# Fitting a minibinder to a TIGR02444 family protein

How does a small helical protein hold on to a surface that is partly greasy and partly charged? Nonpolar side chains gain from being buried, while charged ones give up water reluctantly and need a partner in return. Our target, a TIGR02444 family protein from a Pseudomonadota bacterium, poses this problem to a 70-residue minibinder, with leucines and aromatic rings lying among acidic and basic residues.

All structures here are computed, and each change in binding reflects how a prediction model rates the interface, with nothing measured.

Target: MNELPAHPFWGWSLEIYGRPGVEETLLDLQDRLGLDVNLLLFACWTGATGRGRLAGGEWTRLIDGTADWRANVVEPLRAIRRHLKDLGDKPGATALYETIKALELEAEHAAQLAIACMATDIGESDVAAAIQIADASANLEGCIAAAGLSLSDGDRALLISLARGCCGCPQA

Starting binder: SSTERKLERLRELVAEIRRRGINTPRARRAIAWAERFLRRASPEDYDDDRFWRHLQLIIYFLEDVLAENQ

Structure prediction before any mutation:
């Protein structure tokens, strides 16, 4: 069965990955600092859609509620994908590699659904782009603080860049 | 190849959105990304994980546009 429910967060994420610099920043933060891309996207989505800011206790709850899925499903699939790529042309590896890539992406989609289902249901609203960016930035800081991380000034600049890339419509 | 089949699927989805007359700002952005991707795509990219991921995300985006407009 390949029919995960639609959700505005996933639909928004699909579009956001196409914006310049967004994916590169997310992957850098994931690979260097171990951050969960889906929580980073949720932090941005909440600000970008006018849902405001989540309290630190809410970030702790979301992190704790998704940790098992990330550690025991998403990350193992990623590790298998990377290993299969390194094995090259062993018999059957190409077909398995394609299947694992698809499963990893489905597991990321499921992680987003879990986050959205656990979070407080606050409706979207129209707010100015500057407010969207400020709220997304505060949410990113709150998420990372709840994860127990301290950021360099360079990492803080990356978060601001991420918030700007995720907020404000590229067109009028 | 699997990648060529996905590229064909991407073209089919763009054509379907156009055939149905869907012209929302979101649909236009999805088509723009798909067409940029197709212009830049090269067989040299077919083994790249990021190429595969972007292609799959664009396919999902176009499918989401169609579902939204049912």
């Amino acid at each position: 069965m390949n029919e995960l429910p639609a959700h505005p967060f996933w639909g928004w994420s699909l579009e956001i990955y196409g914006r310049p610099g967004v994916e590169e920043t997310l992957l850098d933060l994931q690979d260097r600092l171990g951050l969960d891309v889906n929580l980073l996207l949720f932090a941005c989505w909440t600000g970008a859609t006018g849902r405001g800011r989540l309290a630190g206790g809410e970030w702790t709850r979301l992190i704790d509620g998704t940790a098992d899925w990330r550690a025991n499903v998403v990350e193992p699939l990623r590790a298998i994908r990377r290993h299969l790529k390194d094995l090259g042309d062993k018999p059957g590896a190409t077909a398995l590699y394609e299947t694992i890539k698809a499963l990893e992406l489905e597991a990321e989609h499921a992680a987003q659904l879990a986050i959205a289902c656990m979070a407080t249901d606050i409706g979207e609203s129209d707010v100015a782009a500057a407010i969207q960016i400020a709220d997304a930035s505060a949410n990113l800081e709150g998420c990372i603080a709840a994860a127990g991380l301290s950021l360099s000034d360079g990492d803080r600049a990356l978060l601001i860049s991420l918030a700007r890339g995720c907020c404000g419509c590229p067109q009028a | 190849s699997s990648t060529e089949r996905k590229l064909e699927r991407l073209r089919e989805l763009v054509a379907e959105i156009r055939r149905r007359g869907i012209n929302t700002p979101r649909a236009r952005r999805a088509i723009a990304w798909a067409e940029r991707f197709l212009r830049r795509a090269s067989p040299e990219d077919y083994d790249d994980d990021r190429f595969w991921r972007h292609l799959q995300l664009i396919i999902y985006f176009l499918e989401d546009v169609l579902a939204e407009n049912q």

Each mutant is built on the best design so far and compared with it.

## R29G + F61E

In the binder, R29 on helix 2 forms a salt bridge with the target's E15, and F61 on helix 3 packs against the target's L14 and E15. The thing to know about R29G + F61E is that it greatly weakens the predicted interaction.

G29 makes no steady contact, E61 keeps only L14, and the binder's R26 also loses its bridge to E15. Removing a positive charge and adding a negative one near a glutamate probably hurts, and glycine may loosen the helix too.

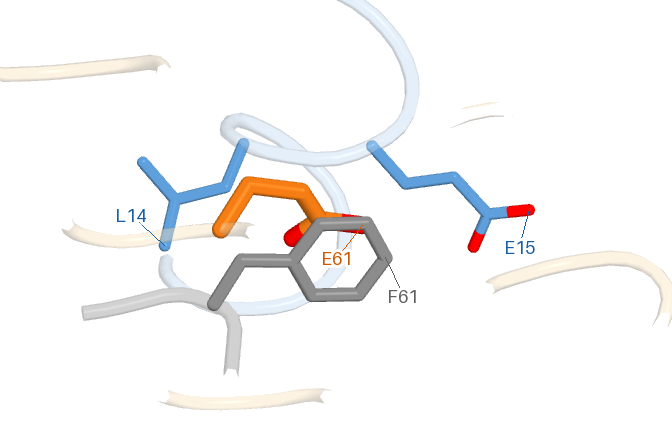
F61E beside target L14 and E15, with the old side chain gray, the new one orange and the target's residues blue. The close-ups each come from a single predicted structure, whose polar contacts are dashed; a bond that most other predictions lack is treated as absent in the text.

## R26E + F61L

The binder's R26, on helix 2, bridges to E15 and hydrogen-bonds to the target's G11 backbone, while F61 covers L14 and E15. R26E + F61L versus the best design so far: much weaker in the model.

L61 retains both packing partners, but E26 only grazes E15. Charge repulsion is a plausible cause, although the smaller side chain at 61 could share the blame.

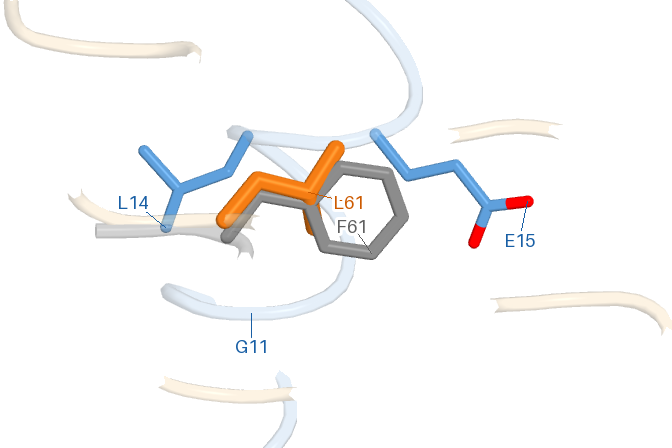
F61L with target G11, L14 and E15.

## R50M

R50, on binder helix 3, pairs with the target's E23. When R50M changes the binder, what follows for predicted binding is essentially no net effect.

M50 lies against the target's E23 and L27, so nonpolar contact seems to make up for the lost salt bridge. We keep arginine.

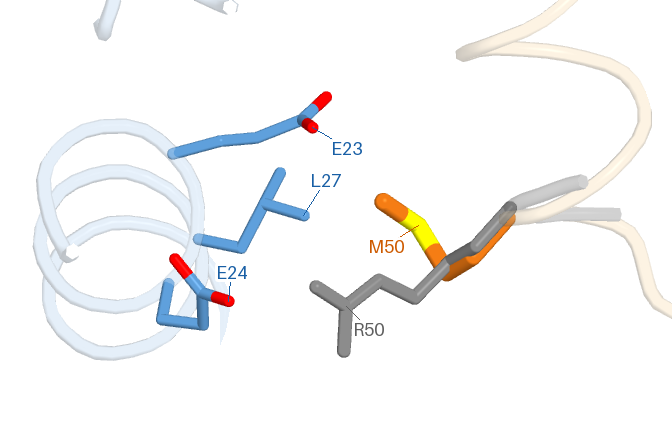
R50M with target E23, E24 and L27.

## R36K + W52Y

The binder's R36, on helix 2, just brushes the target's G18. W52, on helix 3, hydrogen-bonds to target E98 and packs against K101 and A102. After R36K + W52Y, the predicted affinity is lower.

K36 has no steady partner, and Y52 retains only K101. Tryptophan's broad ring and NH donor likely suit this spot better, though neither replacement is tried alone.

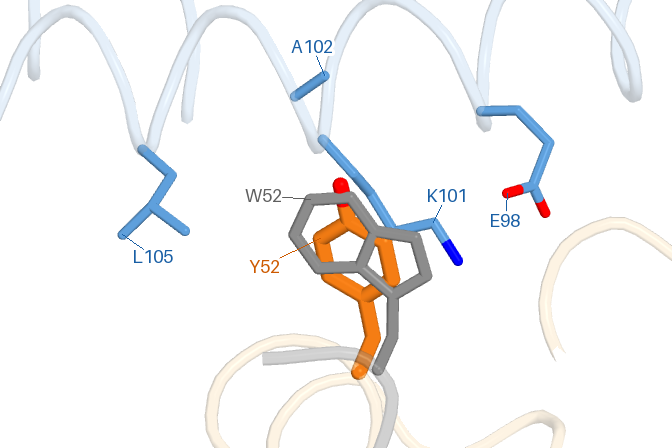
W52Y with target E98, K101, A102 and L105.

## Y60D

Y60, on binder helix 3, rests against the target's W10, L14 and L105. The main point about Y60D is that it sharply weakens the modelled interaction.

The model no longer places the binder with confidence, so there are no new contacts to read. A short, charged aspartate is presumably a poor cover for this hydrophobic patch.

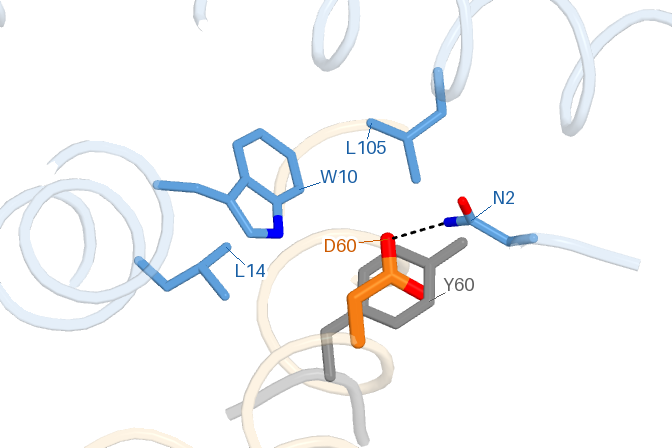
Y60D with target N2, W10, L14 and L105.

## L57R

One turn back, the binder's L57 touches the target's Y17 and L105. L57R against the best design so far: roughly equivalent in predicted binding.

R57 packs on L14 and Y17 and bridges to E23, while R26 loses its bonds to G11 and E15. Arginine's long stem can apparently stand in for leucine, with gains and losses cancelling. Leucine stays.

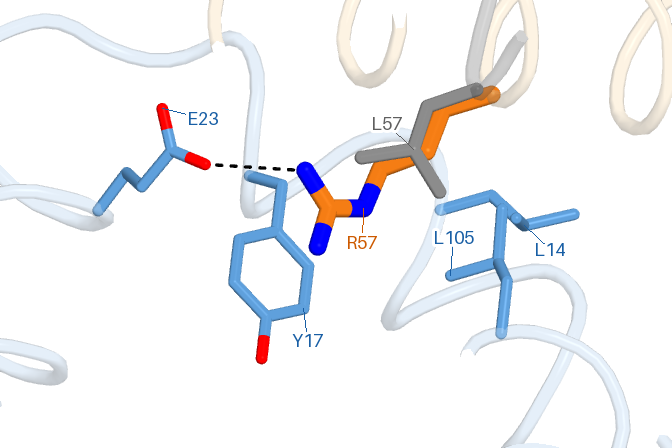
L57R with target L14, Y17, E23 and L105.

## R29Y + H54R

The binder's R29 pairs with E15, and H54, on helix 3, packs against and hydrogen-bonds to E23. The binder takes R29Y + H54R, and what follows is an enhancement of predicted binding.

Y29 lies over the target's E15 and G18 and hydrogen-bonds to the backbone of E15, G18 and R19. R54 forms a salt bridge with E23, and binder R50 now reaches target L27 and D31. Either replacement could supply the gain, and both carry forward.

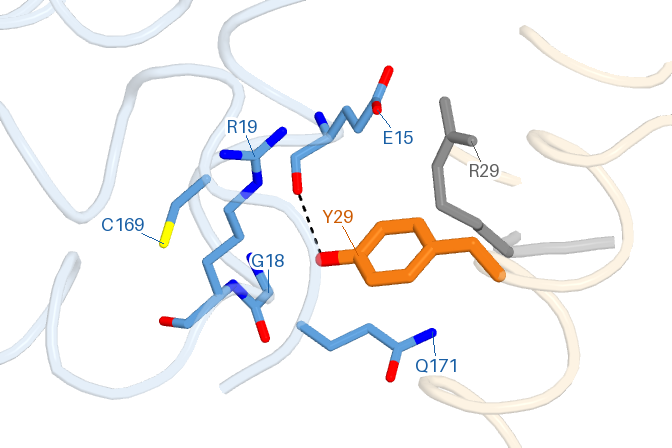
R29Y with target E15, G18, R19, C169 and Q171.

## K6E

K6, on binder helix 1, makes only glancing contact with the target's E98. After K6E, the computed affinity drops.

E6 has no steady partner. Elsewhere, binder W52 loses its hydrogen bond to E98, R50 its bridge to D31, and L57 its contact with L105. An added negative charge near E98 may nudge the binder out of position.

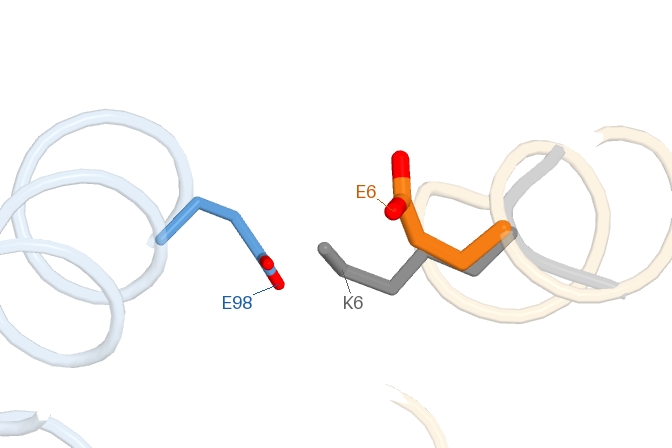
K6E with target E98.

## N23T

The binder's N23 sits in a loop, with no steady target contact. What matters about N23T is that it leaves the predicted interaction about where it was.

T23 finds no partner either, as expected away from the interface, though binder D49 stops packing on target R81. We keep asparagine.

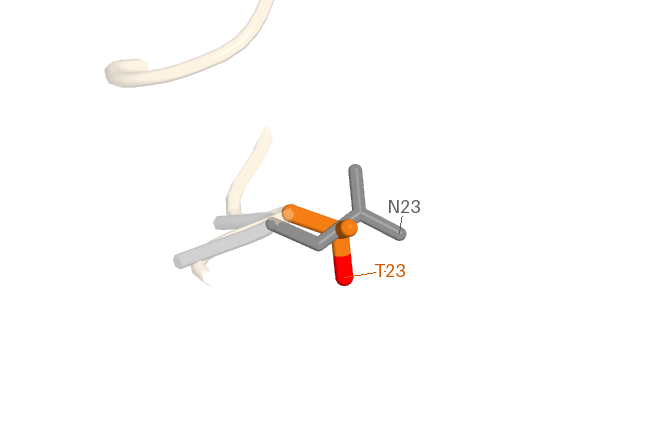
N23T, with no target residue close enough to draw.

## R54Y

The binder's R54 holds a salt bridge with E23. R54Y versus the best design so far: far weaker by prediction.

No reliable binding pose emerges. Since histidine supports a complex in the starting design, lost charge is probably only part of the explanation, and tyrosine's bulky ring may fit badly here.

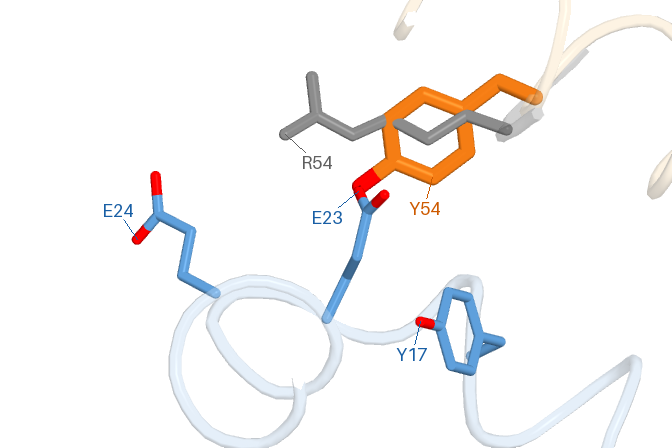
R54Y with target Y17, E23 and E24.

## R26H + Y60F

Binder R26 bonds to G11 and E15, while Y60 now touches the target's N2 as well as W10, L14 and L105. With R26H + Y60F in the binder, what follows is a large impairment of modelled binding.

H26 scarcely reaches E15, and F60 keeps the hydrophobic partners but loses N2. The missing salt bridge is a likely culprit, but we cannot separate it from the missing hydroxyl.

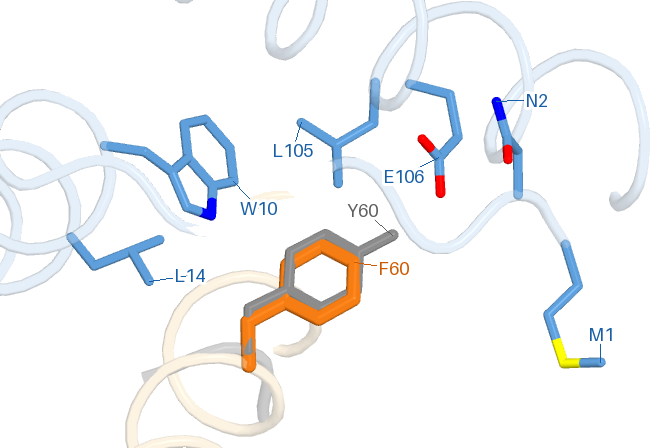
Y60F with target M1, N2, W10, L14, L105 and E106.

## D64L

D64, late in binder helix 3, barely meets the target's G11 and L14. After D64L, the expected affinity is higher.

L64 packs on G11, although R26 gives up its hydrogen bond there. Glycine leaves the target's helix exposed, and leucine can probably cover it without the cost of pulling water off a charge. L64 carries forward.

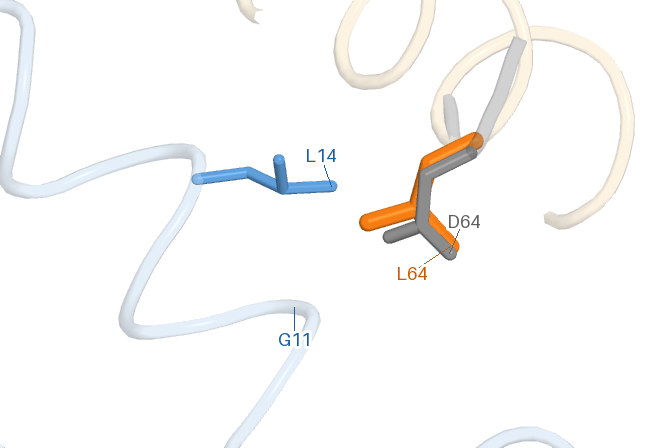
D64L with target G11 and L14.

## L57M

The binder's L57 now contacts L14, Y17 and L105. The thing to know about L57M is that it strengthens the predicted interaction.

M57 touches the same residues, R26 gains packing on E15, and binder D47 loses a backbone hydrogen bond to target K85. These contacts do not clearly explain the gain, though flexible methionine may fit more snugly. M57 joins the best design so far.

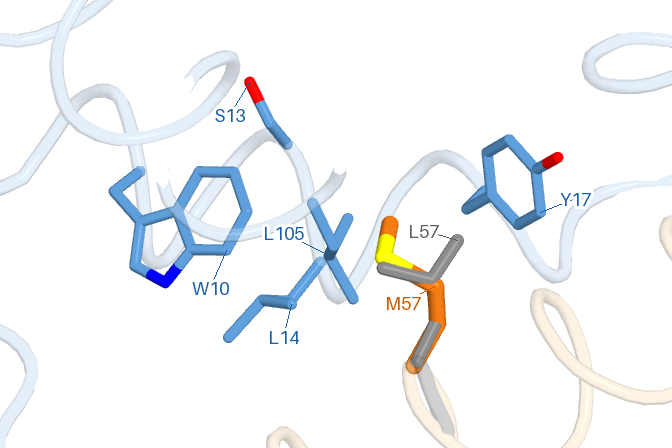
L57M with target W10, S13, L14, Y17 and L105.

## R36T + F61K

Binder R36 now hydrogen-bonds to the G18 backbone, and F61 still covers L14 and E15. R36T + F61K next to the best design so far: much weaker in computed binding.

T36 has no steady contact. K61 keeps the packing and bonds to E15 and the G11 backbone, but R26 loses E15 and R50 loses D31. Lysine may simply displace R26, and the lost bond at 36 could also contribute.

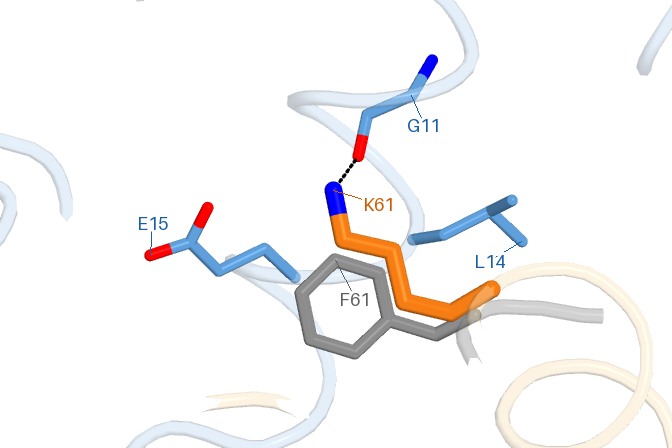
F61K with target G11, L14 and E15.

## D47I

D47, in a binder loop, only skims the target's K85 and Y97. Changing the binder by D47I brings no real shift in predicted binding.

I47 is just as peripheral, which probably explains why its chemistry matters little. Aspartate stays.

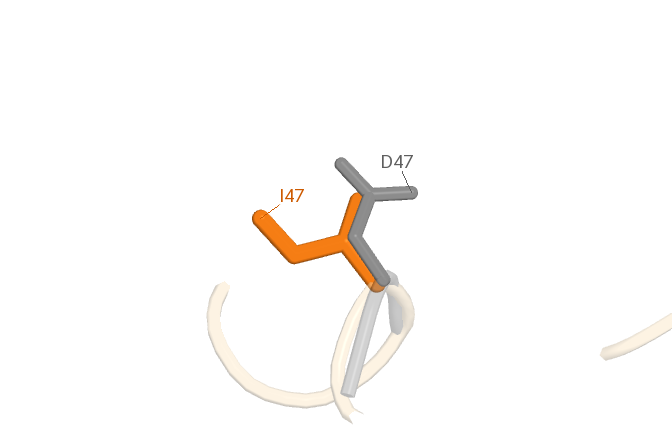
D47I, with no target residue near enough to show.

## Y29F

The binder's Y29 packs on E15 and G18 and hydrogen-bonds to the backbone of E15 and R19. After Y29F, the modelled affinity is lower.

F29 keeps the packing and adds target R19, P170 and A172, but the hydrogen bonds vanish. Since only a hydroxyl is removed, those bonds appear to be worth more than the extra packing.

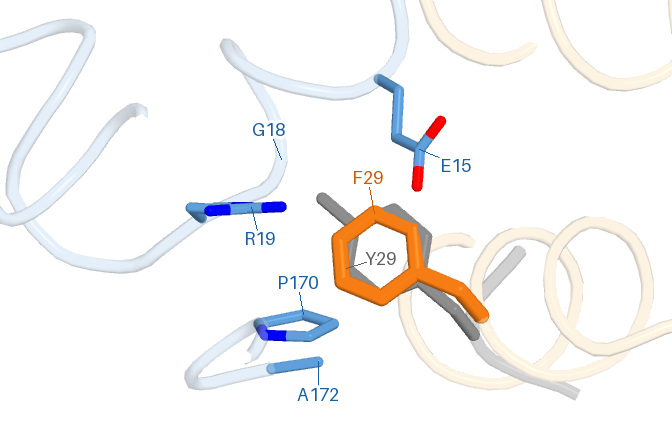
Y29F with target E15, G18, R19, P170 and A172.

## What this target wants

The best design overall carries R29Y + H54R + L57M + D64L. Its interface is confidently modelled, and its predicted binding is far better than the start's.

Final binder: SSTERKLERLRELVAEIRRRGINTPRARYAIAWAERFLRRASPEDYDDDRFWRRLQMIIYFLELVLAENQ

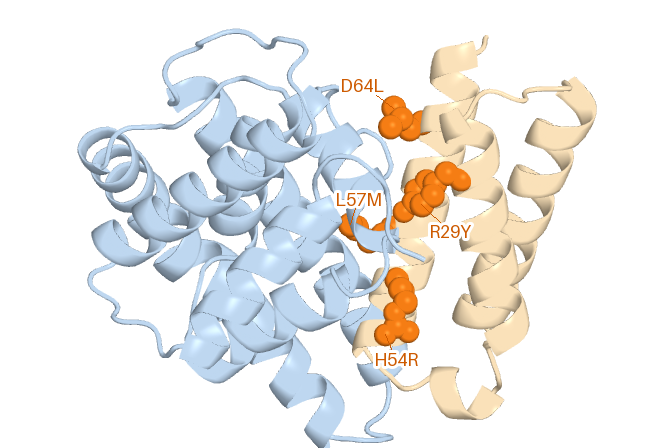
The final complex, with the target pale blue, the binder pale orange and side chains that differ from the start as orange spheres.

The predictions favor a nonpolar stripe along binder helix 3: methionine at 57 and tyrosine at 60 over the target's L14 and L105, phenylalanine at 61, and leucine at 64 over G11. At 29, they favor a tyrosine whose hydroxyl can reach the target's backbone.

Around that core, the favored design has binder R26 facing E15, R54 facing E23, D49 facing R81 and K85, and W52 bonding to E98. The case for R26, W52 and F61 is less certain, since each is replaced only alongside another residue. Binder positions 23, 47 and 50 tolerate the replacements tried.

The predictions argue against aspartate at 60, tyrosine at 54, phenylalanine at 29 and glutamate at 6. More tentatively, they favor keeping charge away from 61 and preserving the arginine at 26.